# Redesigning a minibinder against the ribonuclease P protein component

The target was the ribonuclease P protein component from *Rickettsia peacockii*.

Target sequence: MSITSLKNQKEFELINKLGKKLHERYFILVIATKLPKIFLESKYNTFLGIKVSRKLSKKAVVRNKIKRRIRHLIRIIVSDSSFKAIKFAMIIIPRKGFEEINFSHLNYELSKVILRNM

Starting binder: NDEAYRQVKKNYRQGRRAILSEIAELKEEIRESGSEKERRDKREEIRALRKQLEADYRYYMDQIRKLQ

Structure prediction before any mutation:
């Protein structure tokens, strides 16, 4: 029931350094399950960072739409009982084509990669 | 085979919930906005998301047919 964002650049750098990097068709996933104390002491179970490159789109409106989509997809995915007892952090970096993929297909790809690497 | 069928249904339901959740957030932002341009842009976003609901349903039905 508890997802929050990575709060600042230092948290992004920490998760990027600690996390396992997974290169997928439509996104790059950085996932960390061995978390520093500041995350372990948090009431939140999931810590989400999103990086949308200007190379993907120069329009901020488009980049923000992609960020909104990711936030809502991950919130629904991690609300599933498979994820409730597990603390982890991740960074999602969408690749070209991310915004054109059907939500159910994207949900499958994200869920699969996250579950396999916990 | 039953596992694949259940997974396709779950993926569809979760994707649909995510789209509807996004629409709900946009509707709230429209109610709170003081900018007519911002409200118009967000209404266009909702229209695009509704089209994605339709496209996602067609994708789901195609996936179900492939399992038959």
């Amino acid at each position: 029931m508890s997802i929050t964002s990575l709060k600042n650049q230092k948290e992004f750098e920490l998760i990027n350094k600690l996390g396992k990097k997974l290169h997928e068709r439509y996104f790059i996933l950085v996932i960390a399950t061995k978390l520093p104390k500041i995350f372990l002491e948090s009431k939140y179970n999931t810590f989400l960072g999103i990086k949308v490159s200007r190379k993907l789109s120069k329009k901020a409106v488009v980049r923000n739409k992609i960020k909104r989509r990711i936030r809502h997809l991950i919130r629904i995915i991690v609300s599933d009982s498979s994820f409730k007892a597990i603390k982890f952090a991740m960074i999602i970096i969408p690749r070209k084509g991310f915004e054109e993929i059907n939500f159910s297909h994207l949900n499958y790809e994200l869920s699969k990669v996250i579950l396999r690497n916990m | 085979n039953d596992e694949a069928y259940r997974q396709v249904k779950k993926n569809y339901r979760q994707g649909r919930r995510a789209i509807l959740s996004e629409i709900a957030e946009l509707k709230e932002e429209i109610r709170e906005s003081g900018s007519e341009k911002e409200r118009r842009d967000k209404r266009e976003e909702i229209r695009a998301l509704r089209k994605q609901l339709e496209a996602d349903y067609r994708y789901y039905m195609d996936q179900i047919r492939k399992l038959q």

All structures and outcomes here were predicted by computation, and none was measured in an experiment.

## Variant 1: Q14N+K42Y

With Q14N+K42Y in place, the binder was predicted to bind far worse than the starting design. In the binder's first helix, Gln14 had rested against target Ile76 and Asn107 and hydrogen-bonded to the latter. In its second helix, Lys42 had held a positive charge near target Arg68. The variant could not be placed reliably on the target, so contacts could not show which change was responsible. The starting design remained the template, the best design so far and the basis for the next variant.

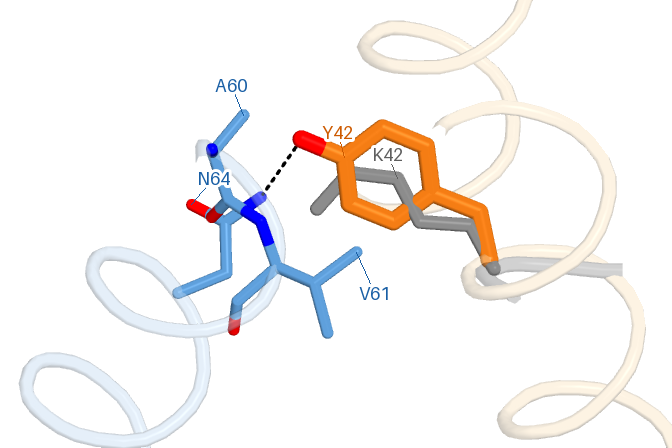
K42Y, with the old binder laid onto the new pose, showing the old side chain in gray, the new one in orange and target Ala60, Val61 and Asn64 in blue. In every panel, a dashed line is a polar contact in that particular model; some don't hold up in repeat predictions, and the text doesn't count them.

## Variant 2: E22Q

Judged against the template, the E22Q variant's predicted hold on the target was far firmer. Glu22, in the binder's first helix, had lain against target Arg68 and His72 without forming a salt bridge. Gln22 kept both contacts and also reached target Phe103. Binder Leu49 met Phe103 too, while binder Tyr59 left target His105. Burying a carboxylate without a charged partner is costly, so a neutral amide plausibly suited this partly aromatic site better. E22Q was carried forward.

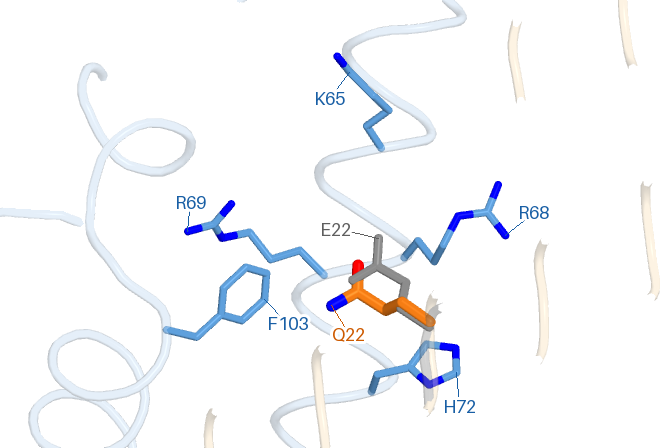
E22Q with target Lys65, Arg68, Arg69, His72 and Phe103.

## Variant 3: Q7L+K42Y

The changes Q7L+K42Y left the modelled hold neither appreciably tighter nor looser. Leu7, early in the binder's first helix, leaned on target Tyr108 as Gln7 had. Binder Tyr42 removed the like charge beside target Arg68 but only grazed that residue. Hydrogen bonds appeared from binder Lys10, Asn11 and Gln14 to target Ser82, Asn107 and Asp80, respectively, while binder Glu29 lost its salt bridge to Arg68. Gains and losses may have cancelled, and neither change was kept.

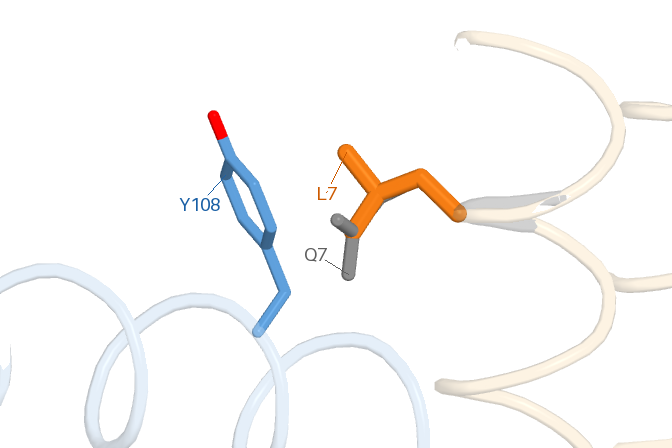
Q7L with target Tyr108.

## Variant 4: E29Q

E29Q probably impaired predicted binding. Glu29, late in the binder's first helix, had formed a salt bridge with target Arg68, whereas Gln29 offered only a hydrogen bond. Binder Gln7 also lost target Tyr108, although binder Gln14 gained a hydrogen bond to target Asp80 and binder Glu25 settled against Arg68. Unlike Glu22, this acid had a charged partner, which may explain why the same swap to an amide brought no benefit here. The template kept Glu29.

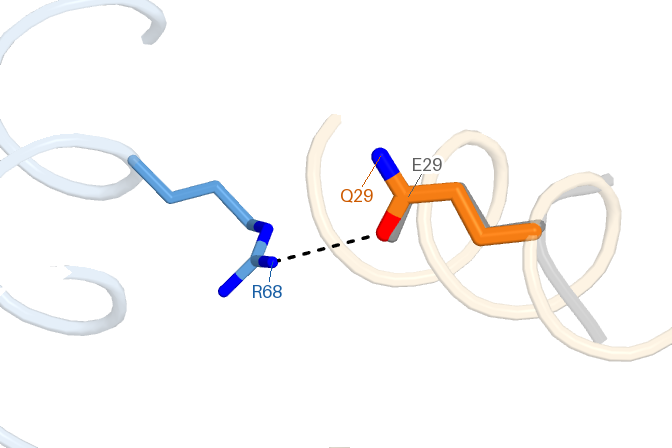
E29Q with target Arg68.

## Variant 5: I19M+L26E

Carrying I19M+L26E, both in the first helix, the binder was expected to bind far worse. Binder Met19 touched target Phe103 as Ile19 had. Binder Glu26 kept the leucine's contact with target Arg68 and added a salt bridge, but binder Glu29 lost its own bridge to that arginine. Packing also lapsed between binder Ser21 and target His72 and between binder Gln22 and Phe103. New contacts from binder Ala18 to Phe103 and from binder Gln52 to the backbone of target Ile101 did not compensate. The extra acid may simply have competed for Arg68, though the two changes were not separated. Both were dropped.

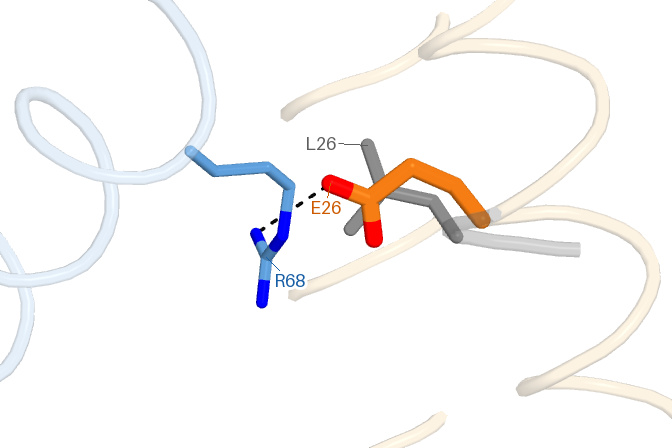
L26E with target Arg68.

## Variant 6: Q52W

Compared with the template, Q52W had a far looser computed hold on the target. Gln52, in the binder's second helix, had sat against target Phe103, and with tryptophan there no dependable binding arrangement emerged. The large, rigid indole may not have fitted where a slim, flexible amide had, but there were no new contacts to confirm this. Gln52 stayed.

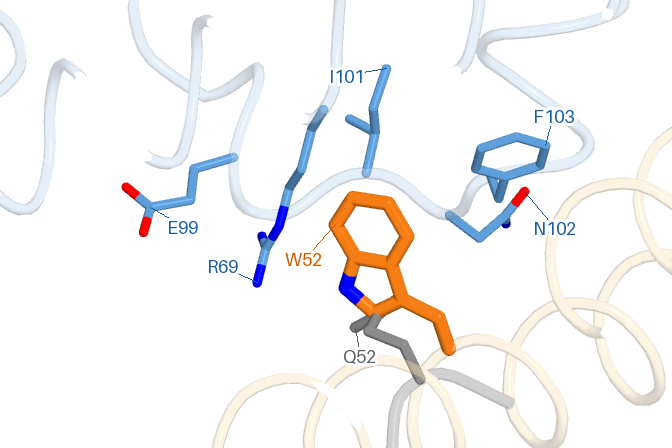
Q52W with target Arg69, Glu99, Ile101, Asn102 and Phe103.

## Variant 7: R17A+Q22I

The changes were R17A+Q22I, and their predicted effect was a tighter hold. In the binder's first helix, Arg17 had lain across target Ile76, which Ala17 scarcely reached. Binder Ile22 kept the glutamine's contacts with target Arg68, His72 and Phe103, and binder Ala18 now met Phe103 as well. A branched hydrocarbon plausibly suited the two rings and the arginine's aliphatic stem better than an amide did. Alanine also favors helices, so the gain could not be assigned to either change alone. Both entered the template.

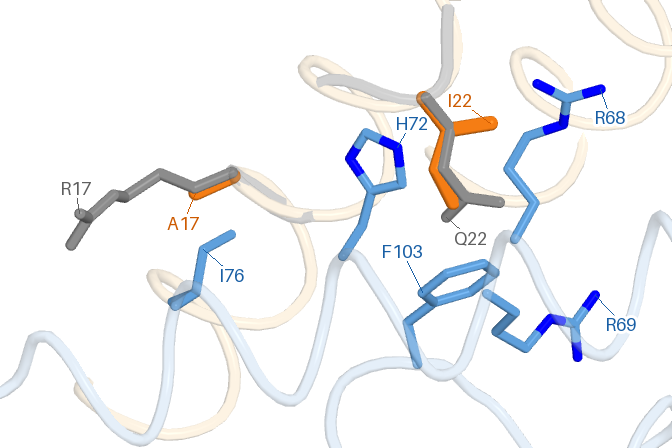
Q22I and R17A with target Arg68, Arg69, His72, Ile76 and Phe103.

## Variant 8: I19M+K42Y

I19M+K42Y impaired modelled binding. Binder Met19 again took over the isoleucine's contact with target Phe103, and binder Tyr42 traded the lysine's like charge for only a slight touch on target Arg68. Binder Lys10, Ile22 and Glu25 gained packing against target Asp80, Arg69 and Arg68, respectively. However, binder Gln7, Asn11 and Gln14 lost theirs against target Tyr108, Ser104 and Asn107, suggesting that the early part of the first helix sat less snugly. The template was unchanged.

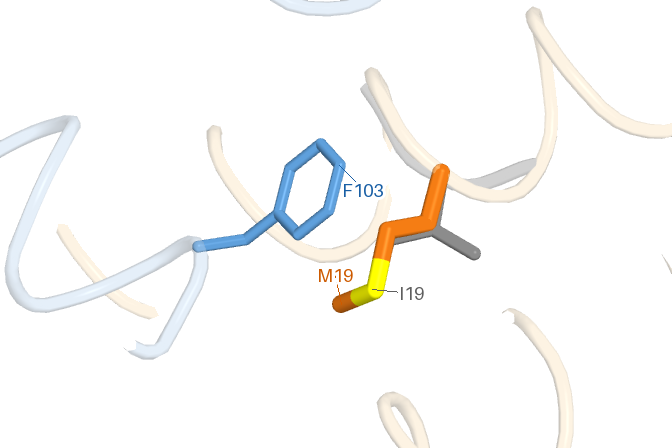
I19M with target Phe103.

## Variant 9: Q52Y+D56N

With Q52Y+D56N in its second helix, the binder was predicted to bind worse. Binder Tyr52 pressed against target Phe103, which Gln52 only brushed in this template. Binder Asp56 had touched target Asn102 and Phe103 and hydrogen-bonded to the backbone of Phe103 and Ser104, whereas Asn56 bonded only to Ser104.

Binder Ala18 and Leu49 both lost Phe103, and binder Glu45 lost its salt bridge to target Arg68, although binder Asn11 and Ile22 picked up contacts. Together with Q52W, this suggested that a large ring at position 52 disturbed the fit around Phe103, though D56N may have contributed. Neither change was kept.

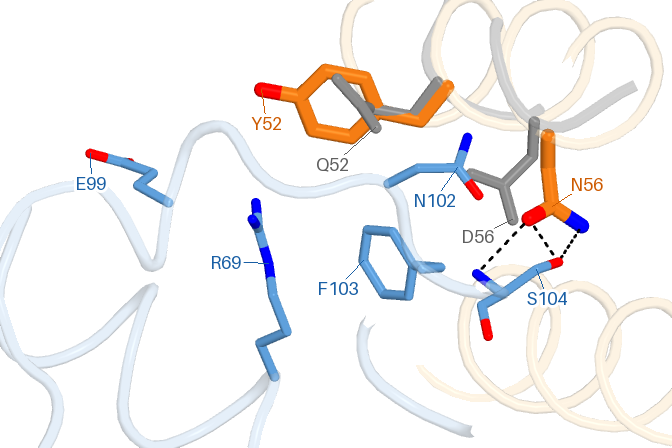
D56N and Q52Y with target Arg69, Glu99, Asn102, Phe103 and Ser104.

## Variant 10: Q14R+K42F

Set against the template, the Q14R+K42F variant's expected hold was looser. Binder Arg14 still lay against target Ile76 and Asn107. It exchanged the glutamine's hydrogen bonds to target Asp80 and Asn107 for a salt bridge with Asp80 and a hydrogen bond to target Ser111. Binder Phe42 removed the lysine's charge but hardly met target Arg68.

Despite some gains elsewhere, binder Glu25 and Glu29 both lost their salt bridges to Arg68, and binder Gln7 left target Tyr108. Those losses may have outweighed the new ion pair. The variant was set aside.

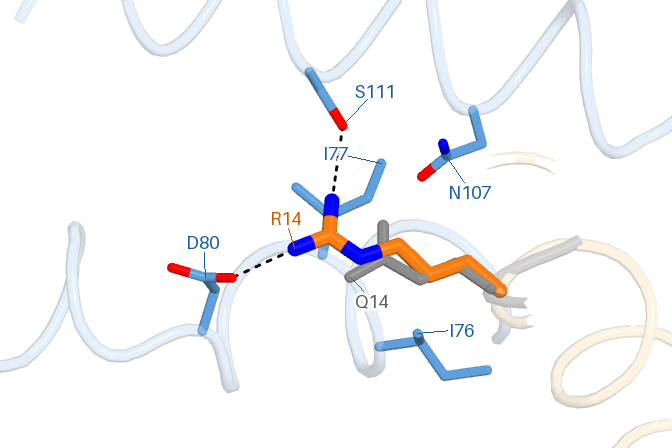
Q14R with target Ile76, Ile77, Asp80, Asn107 and Ser111.

## Variant 11: Q14N+I19M

The computed effect of Q14N+I19M was a slightly tighter hold. Binder Asn14, a methylene shorter than glutamine, gave up the hydrogen bond to target Asp80 but kept its contacts with target Ile76 and Asn107. Binder Met19 replaced isoleucine against target Phe103. Binder Asn11 gained a hydrogen bond to Asn107 and binder Asp41 reached target Val61, while binder Asp56 stopped leaning on Phe103.

Each change had earlier appeared in a poorer variant, so their effects seemed to depend on the surrounding sequence. The contacts did not show which one helped. Both were carried forward.

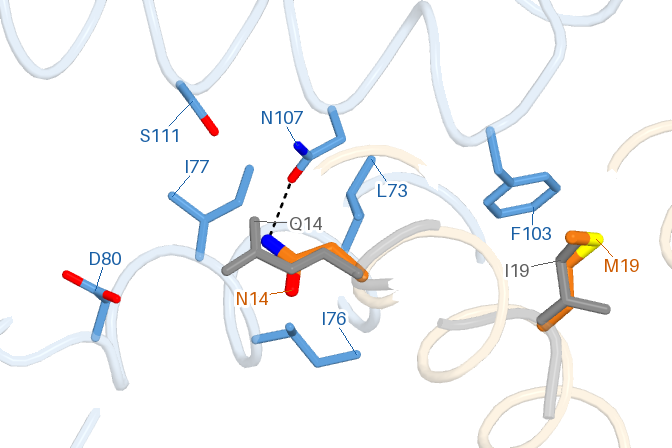
Q14N and I19M with target Leu73, Ile76, Ile77, Asp80, Phe103, Asn107 and Ser111.

## Variant 12: N1S+Q7L

N1S+Q7L made essentially no difference to predicted binding. The binder's first residue had no lasting contact with the target as either asparagine or serine. Binder Leu7 met target Tyr108 as Gln7 had, and binder Asp41 slipped off target Val61. As in variant 3, a more hydrophobic partner for that tyrosine seemed to add nothing. The template was retained.

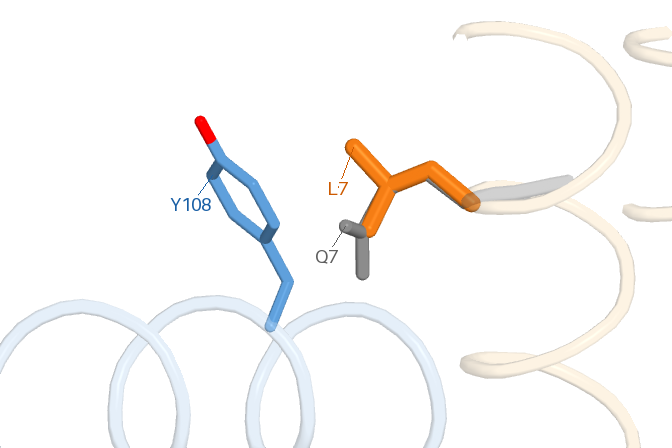
Q7L beside target Tyr108.

## Variant 13: N14Q+E25Q

With N14Q+E25Q, the binder was modelled as binding worse. Restoring binder Gln14 brought back the hydrogen bond to target Asp80 and preserved the contacts with target Ile76 and Asn107. Further along the first helix, binder Gln25 still touched and hydrogen-bonded to target His72 but lacked the glutamate's salt bridge to target Arg71. Binder Glu29 also lost its bridge to target Arg68, while binder Lys10, Ala17 and Gln52 gained contacts. Weaker charge pairing may have mattered, but its effect could not be separated from the reversal at position 14. Neither change was adopted.

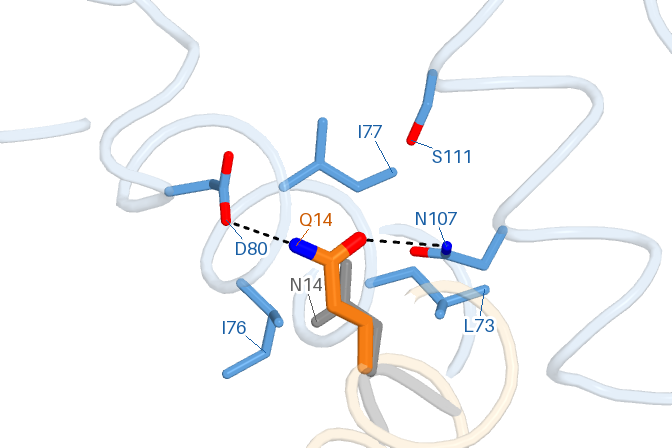
N14Q with target Leu73, Ile76, Ile77, Asp80, Asn107 and Ser111.

## Variant 14: N11E+A18L

Relative to the template, the predicted hold of N11E+A18L was far looser. In the binder's first helix, Asn11 had touched target Ser104 and Tyr108 and hydrogen-bonded to target Asn107. Binder Ala18 had nestled among target His72, Leu73 and Phe103. No trustworthy complex was found for the variant. Leucine may have overfilled a space suited to a methyl group, or glutamate may have put an unpaired charge among neutral residues. Both changes were discarded.

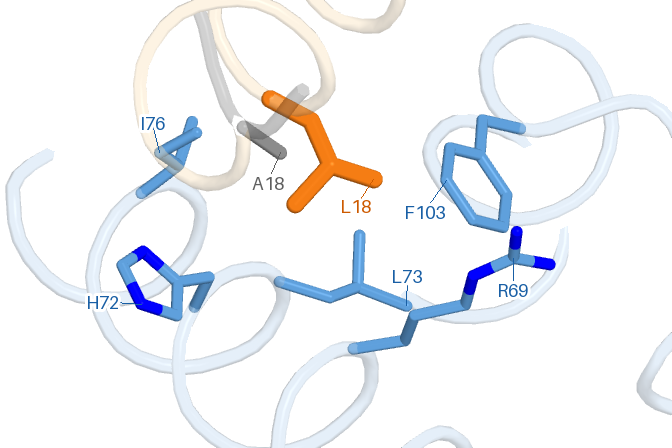
A18L with target Arg69, His72, Leu73, Ile76 and Phe103.

## Variant 15: E25H+D56T

The changes E25H+D56T left the computed hold about the same. Binder His25 stayed against target His72 but lost the glutamate's hydrogen bond to it and the salt bridge to target Arg71. Binder Thr56 only skimmed target Ser104, to which Asp56 had hydrogen-bonded. Binder Asn11 gained a backbone hydrogen bond to Ser104 and binder Ala17 met target Ile76, while other losses included the bridge from binder Glu29 to target Arg68. The contacts did not explain why giving up these polar links cost so little. The template stood.

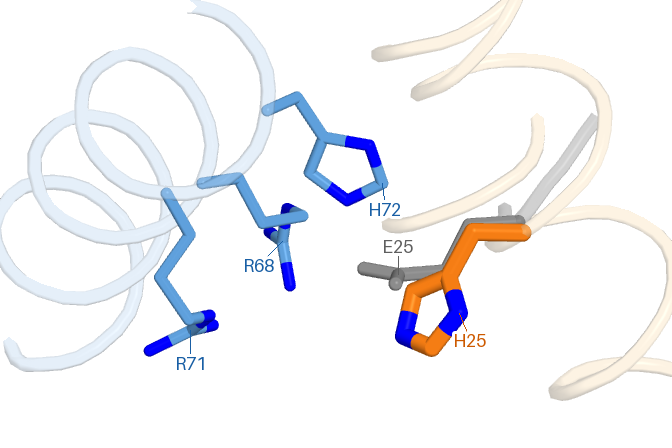
E25H with target Arg68, Arg71 and His72.

## Final design: Q14N+R17A+I19M+E22I

The best design was variant 11, which was predicted to bind far better than the starting binder and had a confidently modelled interface.

Final binder: NDEAYRQVKKNYRNGRAAMLSIIAELKEEIRESGSEKERRDKREEIRALRKQLEADYRYYMDQIRKLQ

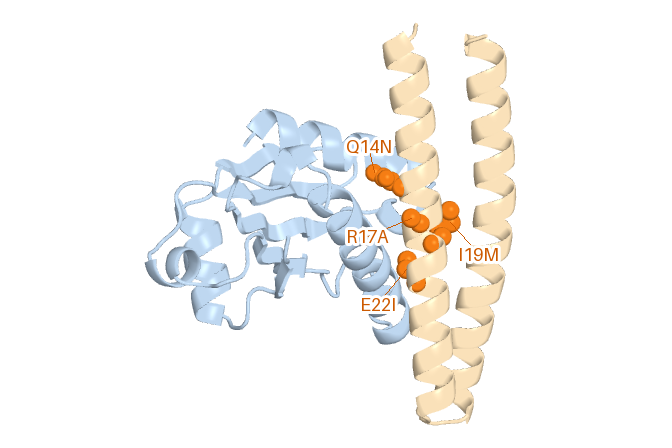
The whole final complex, with the target in pale blue, the binder in pale orange and the side chains from Q14N+R17A+I19M+E22I as orange spheres.

## What this target wants from a binder

The predictions favored an uncharged, closely fitted center against target His72, Leu73 and Phe103. Binder position 22 gave the clearest evidence: replacing glutamate with glutamine alone brought a large predicted gain, and isoleucine, together with R17A, brought more. Small Ala18 and hydrophobic Met19 and Leu49 completed the binder's packing around Phe103, although methionine was never shown to beat isoleucine by itself.

Around that center, the favored design was polar. Binder Asn11 and Asn14 offered neutral amides to target Asn107, and binder Gln52 and Asp56 hydrogen-bonded to target Arg69 and Ser104. Binder Lys10 paired with target Asp80, binder Glu29 and Glu45 with target Arg68, and binder Glu25 with target Arg71. An acid at position 29 was probably worth keeping, but individual salt bridges were sometimes lost without a net penalty.

The predictions argued against tryptophan at binder position 52 and, from paired changes only, against tyrosine there, leucine at 18, arginine at 14 and glutamate at 11 or 26. No variant with leucine at 7 or an aromatic ring at 42 improved predicted binding.